Interviewer: The target is a type 11 methyltransferase from Actinomycetes: MDMDPRVRRRYEVYDEDQRLRRPGLGDLVRLRTWDIFDRYVPTGVRVADIGGGPGIHADRLARGDREVLLFDPMPGHVEIARGRGTFQAEIAEARQVPLDDASVDVVLLMGPLYHLVEPEDRLAALREAARVLRPGGLILAEIITRYAWVMDATGKGLLGEPGTWDDFDWIARTGVSKDPDQVVDGSFFAYFHRPEELRAELTQAGFEDVELLAVEGFAGLFGDLAERMREPGDLLRALRITEAEPSMLGASAHVLGLARSCPNPASR

The starting nanobody, numbered sequentially rather than by an antibody scheme, is: QLQLVESGGGLVQAGGSMRLSCAASGDFRMFTTGWHRQAPGKQRELVAATLFRKTDYDDSVKGRFTISRDNTKNTVYLQMNSLKVEDTAVYYCARTHVFAPDELYWGQGTQVTVSS

Here is the predicted structure of the unmutated complex.
């Protein structure tokens, strides 16, 4: 079945529609994320991309000799993902994934955590990831950090916009993008983690050997990022040097948490 | 769920004016919102975009089109003046979250036809 042309065009214009975003930032985040995948996700493994959206990461991994299964709660995302043709995609949400226990080697959780503002919901998603992972399997979980919005607004020259200081203060104090009592259908409702909260949540869900890596790191605020991203190799190498430094984590808008499921099969 | 509803399209004579509206459920503050258009046989192209008070325009429409927003109605407008036959296209409202760029959302589109 052919993809609806409107859905295909939605995907095709995605990276080109970044004029008001910090130029080059989307490329930086994508290339950094893919650099981390290349270093930590072996070839020849089975990967569950939980909350994988339209499948940009799943496609990248599948083209690199991996069997990928994508799950996303949005039918429109799954339709786009299926159209890529390199992996299988199903409708599901992160707390109830239609996979057997211990059936995959790697789980990507690249989005669900910041859409689950309640801690018990995030833990449910992490425990579901632990359930489907084989012993010793790898999770890569993404968060948006507590101060990402004020840093982004600073870099875009938006600090004088009406209401922004109240937003910055609310998120700094609560971690939540919007007062839960004021949520309406279609609101962006997100949680902005402190990096050590992600470490604690991964540990509470039973994962071991937690490592936190800054994605953008110190480069997220560069004003000339588009020019630097024309030949990004040296910048990506520099970011590898600092990616695990604790002082860099909170200054990065995105952080990846990497961790292992319990390797002792008798203790499951 | 985020919904985008375009309105205001139709038939207009060259030199005329038209205003498109994009009403959205939810909060604009962390979203870049823009108008794109697709003429028959052509690729979809960005026309205008806004994030807070910042705006950006394609060179082909600068000085003729104005994007604006009303945060109290959660609505973004495209005012199109001095319309040309070349502006004939389906116009789409789109938005993306600044931290979740893979979550690009489109409206269904509204036809604008500029007659000579």

Designer: All structures and effects of substitutions here are inferred from computational predictions, not measured.

Interviewer: In the binder's CDR2, Phe52 rests against the target's Trp149, Leu158, Glu161 and Thr164. What does Phe52Ile do?

Designer: It ranks worse than the starting design, our incumbent, and yields no reliable binding pose. A smaller, branched side chain probably cannot cover the surface that the flat ring does.

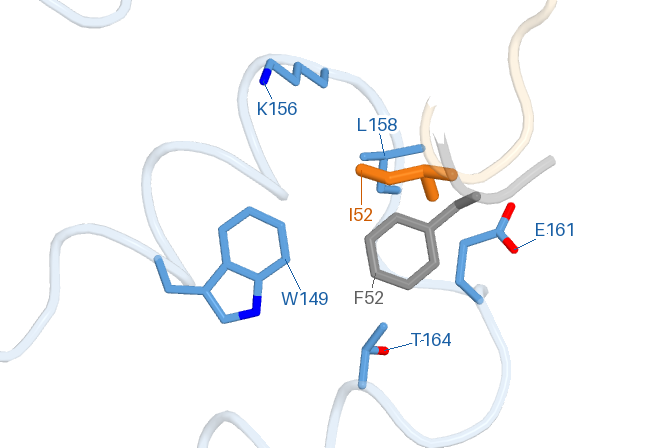
Phe52Ile overlaid on the earlier pose, with the old side chain gray, the new one orange, and target residues including Trp149 and Leu158 blue. Only one of the repeated predictions is pictured each time, with dashes for its possible hydrogen bonds; the description keeps to bonds found in a majority of the models.

Interviewer: Val98 in CDR3 also touches target Trp149. How about Val98Ile?

Designer: The ranking is about the same, so valine stays. Isoleucine keeps that contact, and its extra carbon finds no new partner. The binder's Pro101 loses a backbone hydrogen bond to target Tyr14, at no apparent cost.

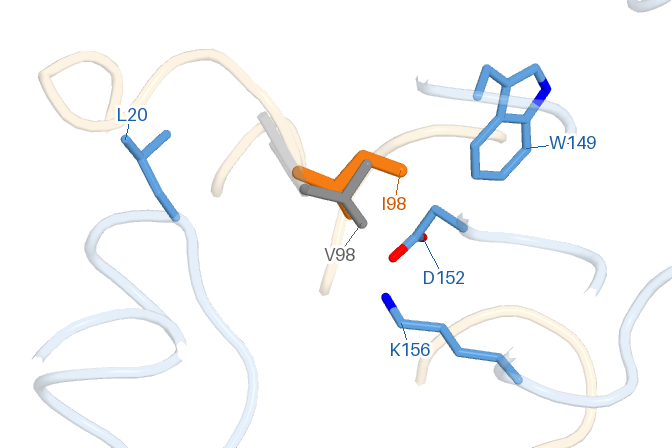
Val98Ile with target Leu20, Trp149, Asp152 and Lys156.

Interviewer: Leu51 in CDR2 lies against target Lys156 and Leu158. What happens with Leu51Gly?

Designer: That is predicted to destabilize the complex, and the binder cannot be placed with confidence. Glycine removes the side chain's packing and may also loosen the loop that presents Phe52.

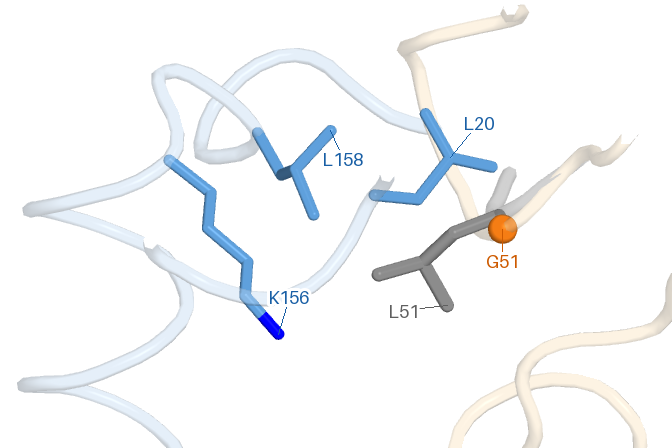
Leu51Gly overlaid on the earlier pose, near target Leu20, Lys156 and Leu158.

Interviewer: Take Val98Met with Phe99Asn in CDR3. Both original residues touch target Trp149, and Phe99 also meets Ile144, Ala148, Asp152, Phe192 and His254.

Designer: The pair comes out behind in the prediction, with no dependable pose. I suspect that a small, polar asparagine leaves a largely hydrophobic pocket unfilled, but methionine could contribute too.

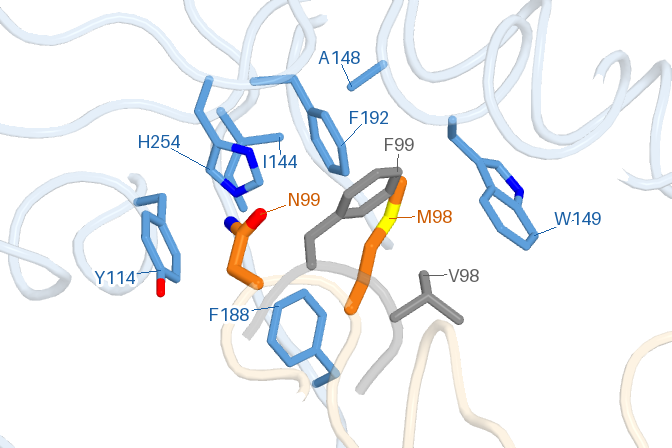
Val98Met and Phe99Asn overlaid on the earlier pose, near target Ile144, Trp149 and Phe192.

Interviewer: Asp27 in CDR1 forms a salt bridge with target Lys178. What about Asp27Trp?

Designer: It ranks level with the incumbent and is not kept. Tryptophan gives up the bridge and only grazes target Asp179. However, the binder's Arg29 no longer sits near the like charge of Lys178, which may offset the loss.

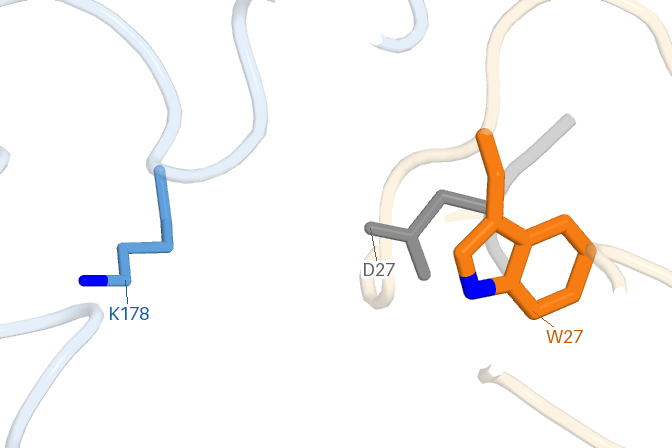
Asp27Trp beside target Lys178.

Interviewer: Met30 in CDR1 contacts target Trp149, Ser177 and Phe192, while the binder's Phe52 covers the patch around Trp149 and Leu158. How does Met30Val with Phe52His fare?

Designer: The combination is expected to hurt, and its pose is too uncertain to read. Valine is shorter and histidine more polar, so either could weaken the packing around target Trp149. This design cannot separate them.

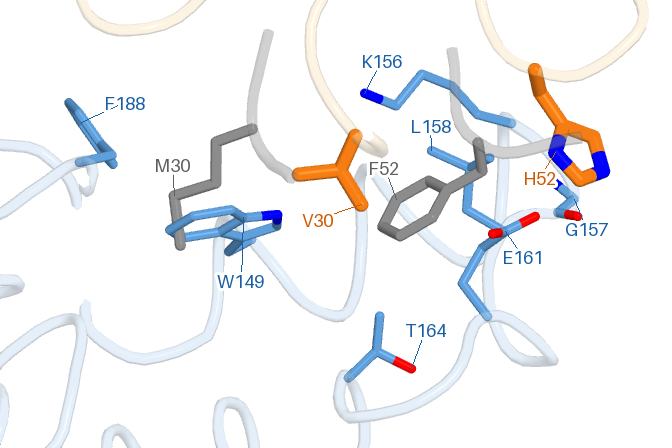
Met30Val and Phe52His with target residues including Trp149, Leu158 and Phe188.

Interviewer: And Phe99Tyr alone, in the pocket lined by target Ile144, Ala148, Trp149 and Phe192?

Designer: Predicted affinity is lower, again without a trustworthy pose. Tyrosine adds only a hydroxyl, which suggests that the pocket lacks either the room or a hydrogen-bonding partner for it.

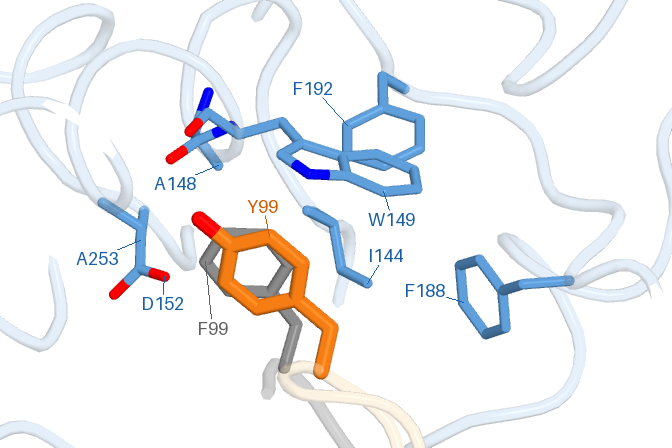
Phe99Tyr with target residues including Ile144, Ala148, Trp149 and Phe192.

Interviewer: Leu104 in CDR3 leans on target Tyr14. What does Leu104Tyr give?

Designer: There is little change in rank, so leucine stays. The binder shifts, and tyrosine makes no consistent contact with the target. The original contact probably contributes little.

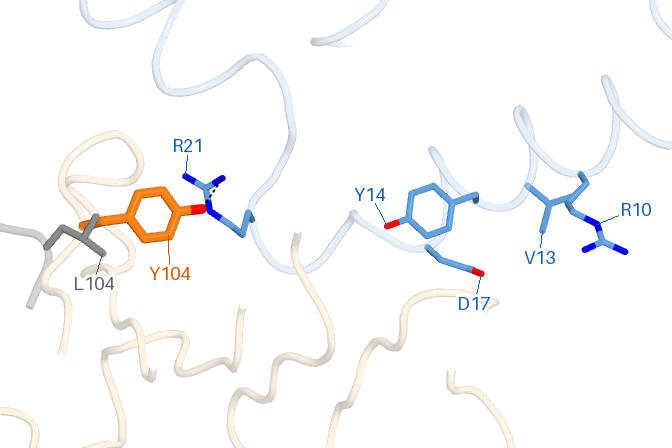
Leu104Tyr near target Val13, Tyr14 and Asp17.

Interviewer: Lys54 in CDR2 touches target Leu158. What about Lys54Leu?

Designer: Predicted affinity is much higher, and this becomes the incumbent. Leucine nestles against both Lys156 and Leu158 of the target. A nonpolar side chain likely suits this patch, which includes the hydrocarbon stem of Lys156, better than another positive charge does. The binder also gains hydrogen bonds from Arg53 to the target's Gly157 backbone and from Asp102 to target His115, though Arg53 loses its backbone bond to target Glu161.

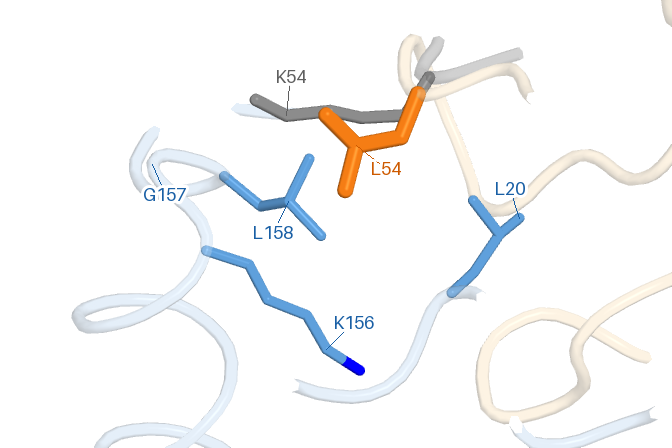
Lys54Leu with target Leu20, Lys156, Gly157 and Leu158.

Interviewer: In that design, the binder's Leu51 contacts target Leu20, Lys156 and Leu158. How does Leu51Phe compare?

Designer: It is predicted to stabilize the complex and is carried forward. The ring keeps Lys156 and Leu158 and trades Leu20 for target Trp149. Reaching that aromatic surface may explain the gain, consistent with the penalty for glycine here.

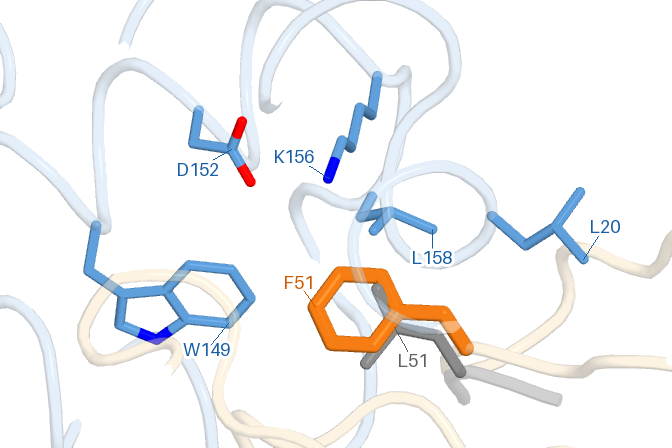
Leu51Phe near target Trp149, Lys156 and Leu158.

Interviewer: Thr32 in CDR1 now only brushes target Leu20 and Arg21. What does Thr32Gln do?

Designer: It comes out about even and is set aside. Glutamine hydrogen-bonds to the backbone of target Asp17, while the bond from binder Asp102 to target His115 disappears. The two changes may cancel.

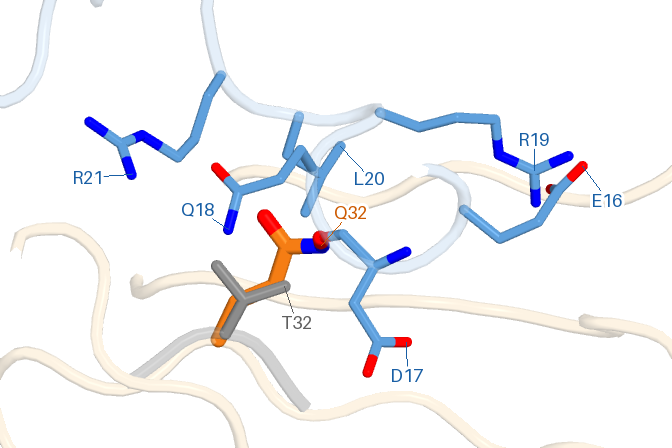
Thr32Gln near target Asp17, Leu20 and Arg21.

Interviewer: Thr96 in CDR3 hydrogen-bonds to target Asp17. And Thr96Lys?

Designer: Predicted affinity is essentially unchanged, so threonine stays. Lysine makes a salt bridge with Asp17 and a hydrogen bond to the target's Tyr14 backbone, and framework Trp106 picks up target Arg10. Such polar contacts may only repay the cost of shedding water and fixing a flexible side chain.

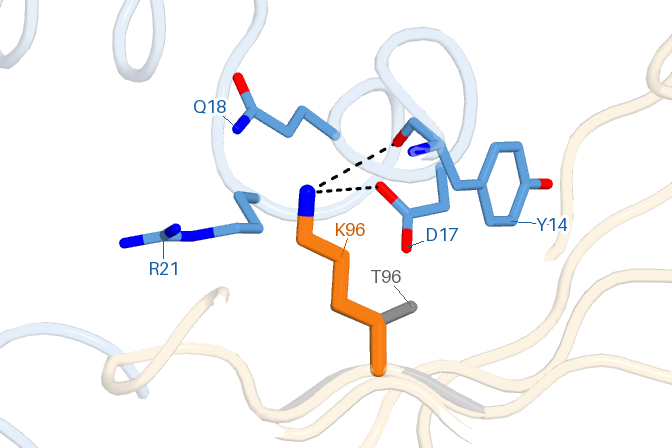
Thr96Lys with target Tyr14, Asp17, Gln18 and Arg21.

Interviewer: Consider Phe51Gln with His97Phe. Phe51 sits against target Trp149, Lys156 and Leu158, and His97 in CDR3 touches target Phe188.

Designer: Together they come out ahead in the prediction, and both enter the incumbent. The pose shifts, with Gln51 contacting target Leu20 and Leu158 and hydrogen-bonding to Lys156. Phe97 fits among target Tyr114, Ile144, Phe188 and Ala190, a hydrophobic site that plausibly prefers it to histidine. Neither substitution appears alone, so neither can take the credit.

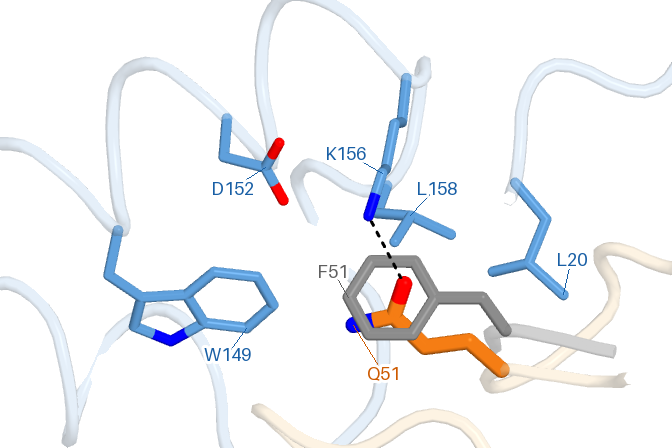
Phe51Gln near target Leu20, Lys156 and Leu158.

Interviewer: Arg29 in CDR1 touches target Gly163 and forms a salt bridge with Asp167, close to the target's positive Lys178. What about Arg29Ser?

Designer: It ranks neither better nor worse, and arginine stays. The binder moves, leaving serine in faint contact with target Trp149, Asp167 and Lys178. Losing an attraction and a repulsion together may balance out.

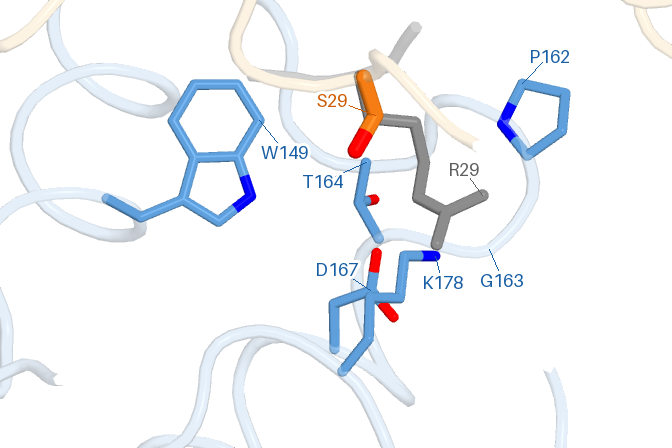
Arg29Ser near target Gly163, Asp167 and Lys178.

Interviewer: Gly26 in CDR1 skims target Asp185 and Gly186, and Tyr57 in CDR2 lightly touches target Arg21. How do Gly26Leu and Tyr57Asp fare together?

Designer: They are predicted to destabilize the complex greatly. Leu26 meets target Gly186 and Ser187, while Asp57 has no stable partner. The pose changes, and the binder's Phe52 loses target Trp149. The glycine or the tyrosine may support a loop's shape, but the pair does not reveal which matters.

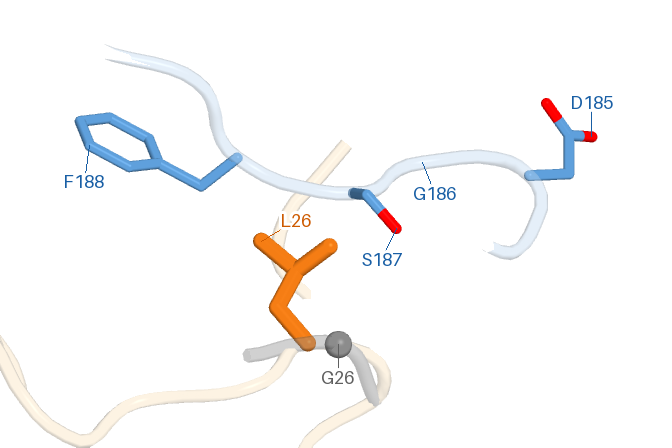
Gly26Leu with target Asp185, Gly186, Ser187 and Phe188.

Interviewer: The binder's Met30 now reaches target Trp149, Ile171, Ser177 and Phe192. What does Met30Leu do?

Designer: It roughly ties with the incumbent, so methionine stays. Leucine retains Trp149 and Phe192, suggesting that covering these aromatic residues is the position's main job.

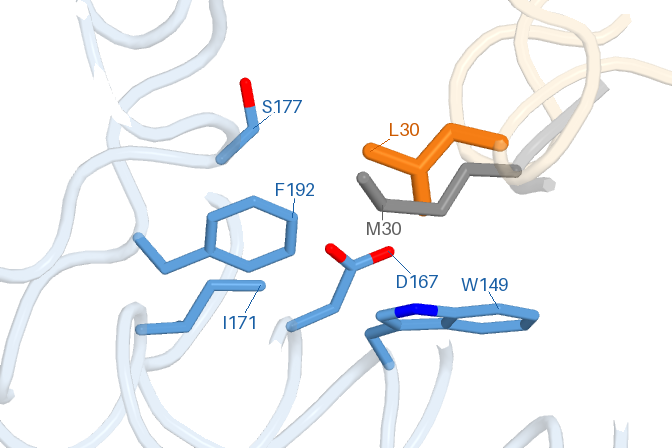
Met30Leu near target Trp149, Ile171, Ser177 and Phe192.

Interviewer: The binder's Phe97 lies among target Tyr114, Ile144, Phe188 and Ala190. How about Phe97Tyr?

Designer: It ranks worse. Tyrosine keeps the same neighbors, although the binder's Met30 loses target Ile171, so the contacts offer little explanation. Burying a hydroxyl in a hydrophobic site is a plausible cost.

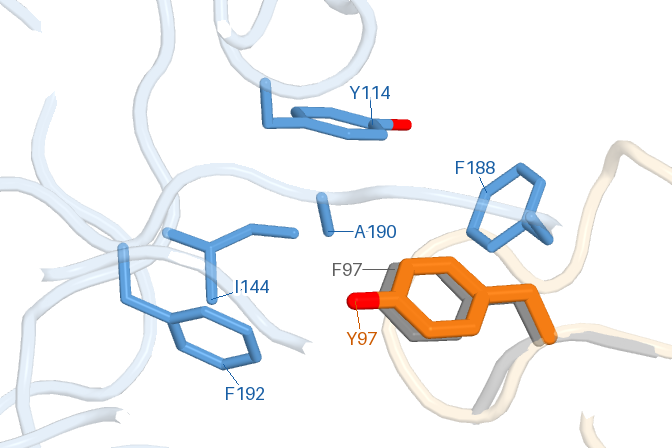
Phe97Tyr near target Tyr114, Ile144, Phe188 and Ala190.

Interviewer: Which design is best overall?

Designer: The one carrying Leu51Gln, Lys54Leu and His97Phe relative to the start. It ranks far better than the start and has a confidently predicted interface: QLQLVESGGGLVQAGGSMRLSCAASGDFRMFTTGWHRQAPGKQRELVAATQFRLTDYDDSVKGRFTISRDNTKNTVYLQMNSLKVEDTAVYYCARTFVFAPDELYWGQGTQVTVSS

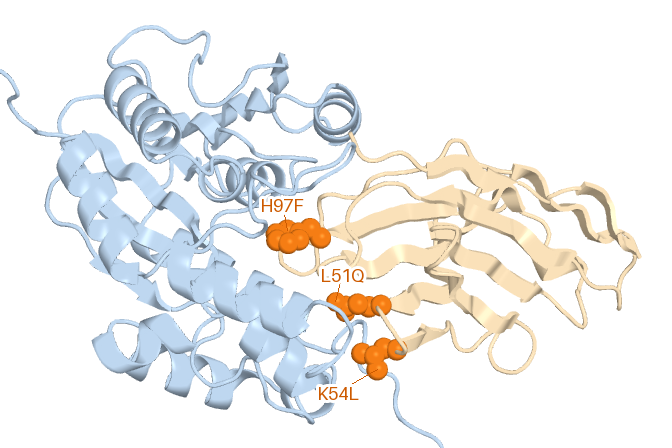
The final complex, with the target pale blue, the binder pale orange, and side chains that differ from the start as orange spheres.

Interviewer: What does this target want from a binder?

Designer: The predictions favor hydrophobic packing from all three loops. In CDR3, they favor phenylalanine at 97 and 99, against the target surface that includes Tyr114, Ile144, Trp149, Phe188 and Phe192. In CDR2, they favor Phe52 against target Trp149 and Leu158, and especially leucine over lysine at 54, beside target Lys156. Position 51 appears to need a side chain that reaches the same patch: phenylalanine serves, as does glutamine when paired with Phe97. In CDR1, methionine or leucine suits position 30.

They disfavor tyrosine at 97 or 99, isoleucine at 52, glycine at 51, and Gly26Leu combined with Tyr57Asp. Extra polar contacts around target Asp17 bring no predicted gain, and either CDR1 salt bridge can be given up on its own with little predicted effect.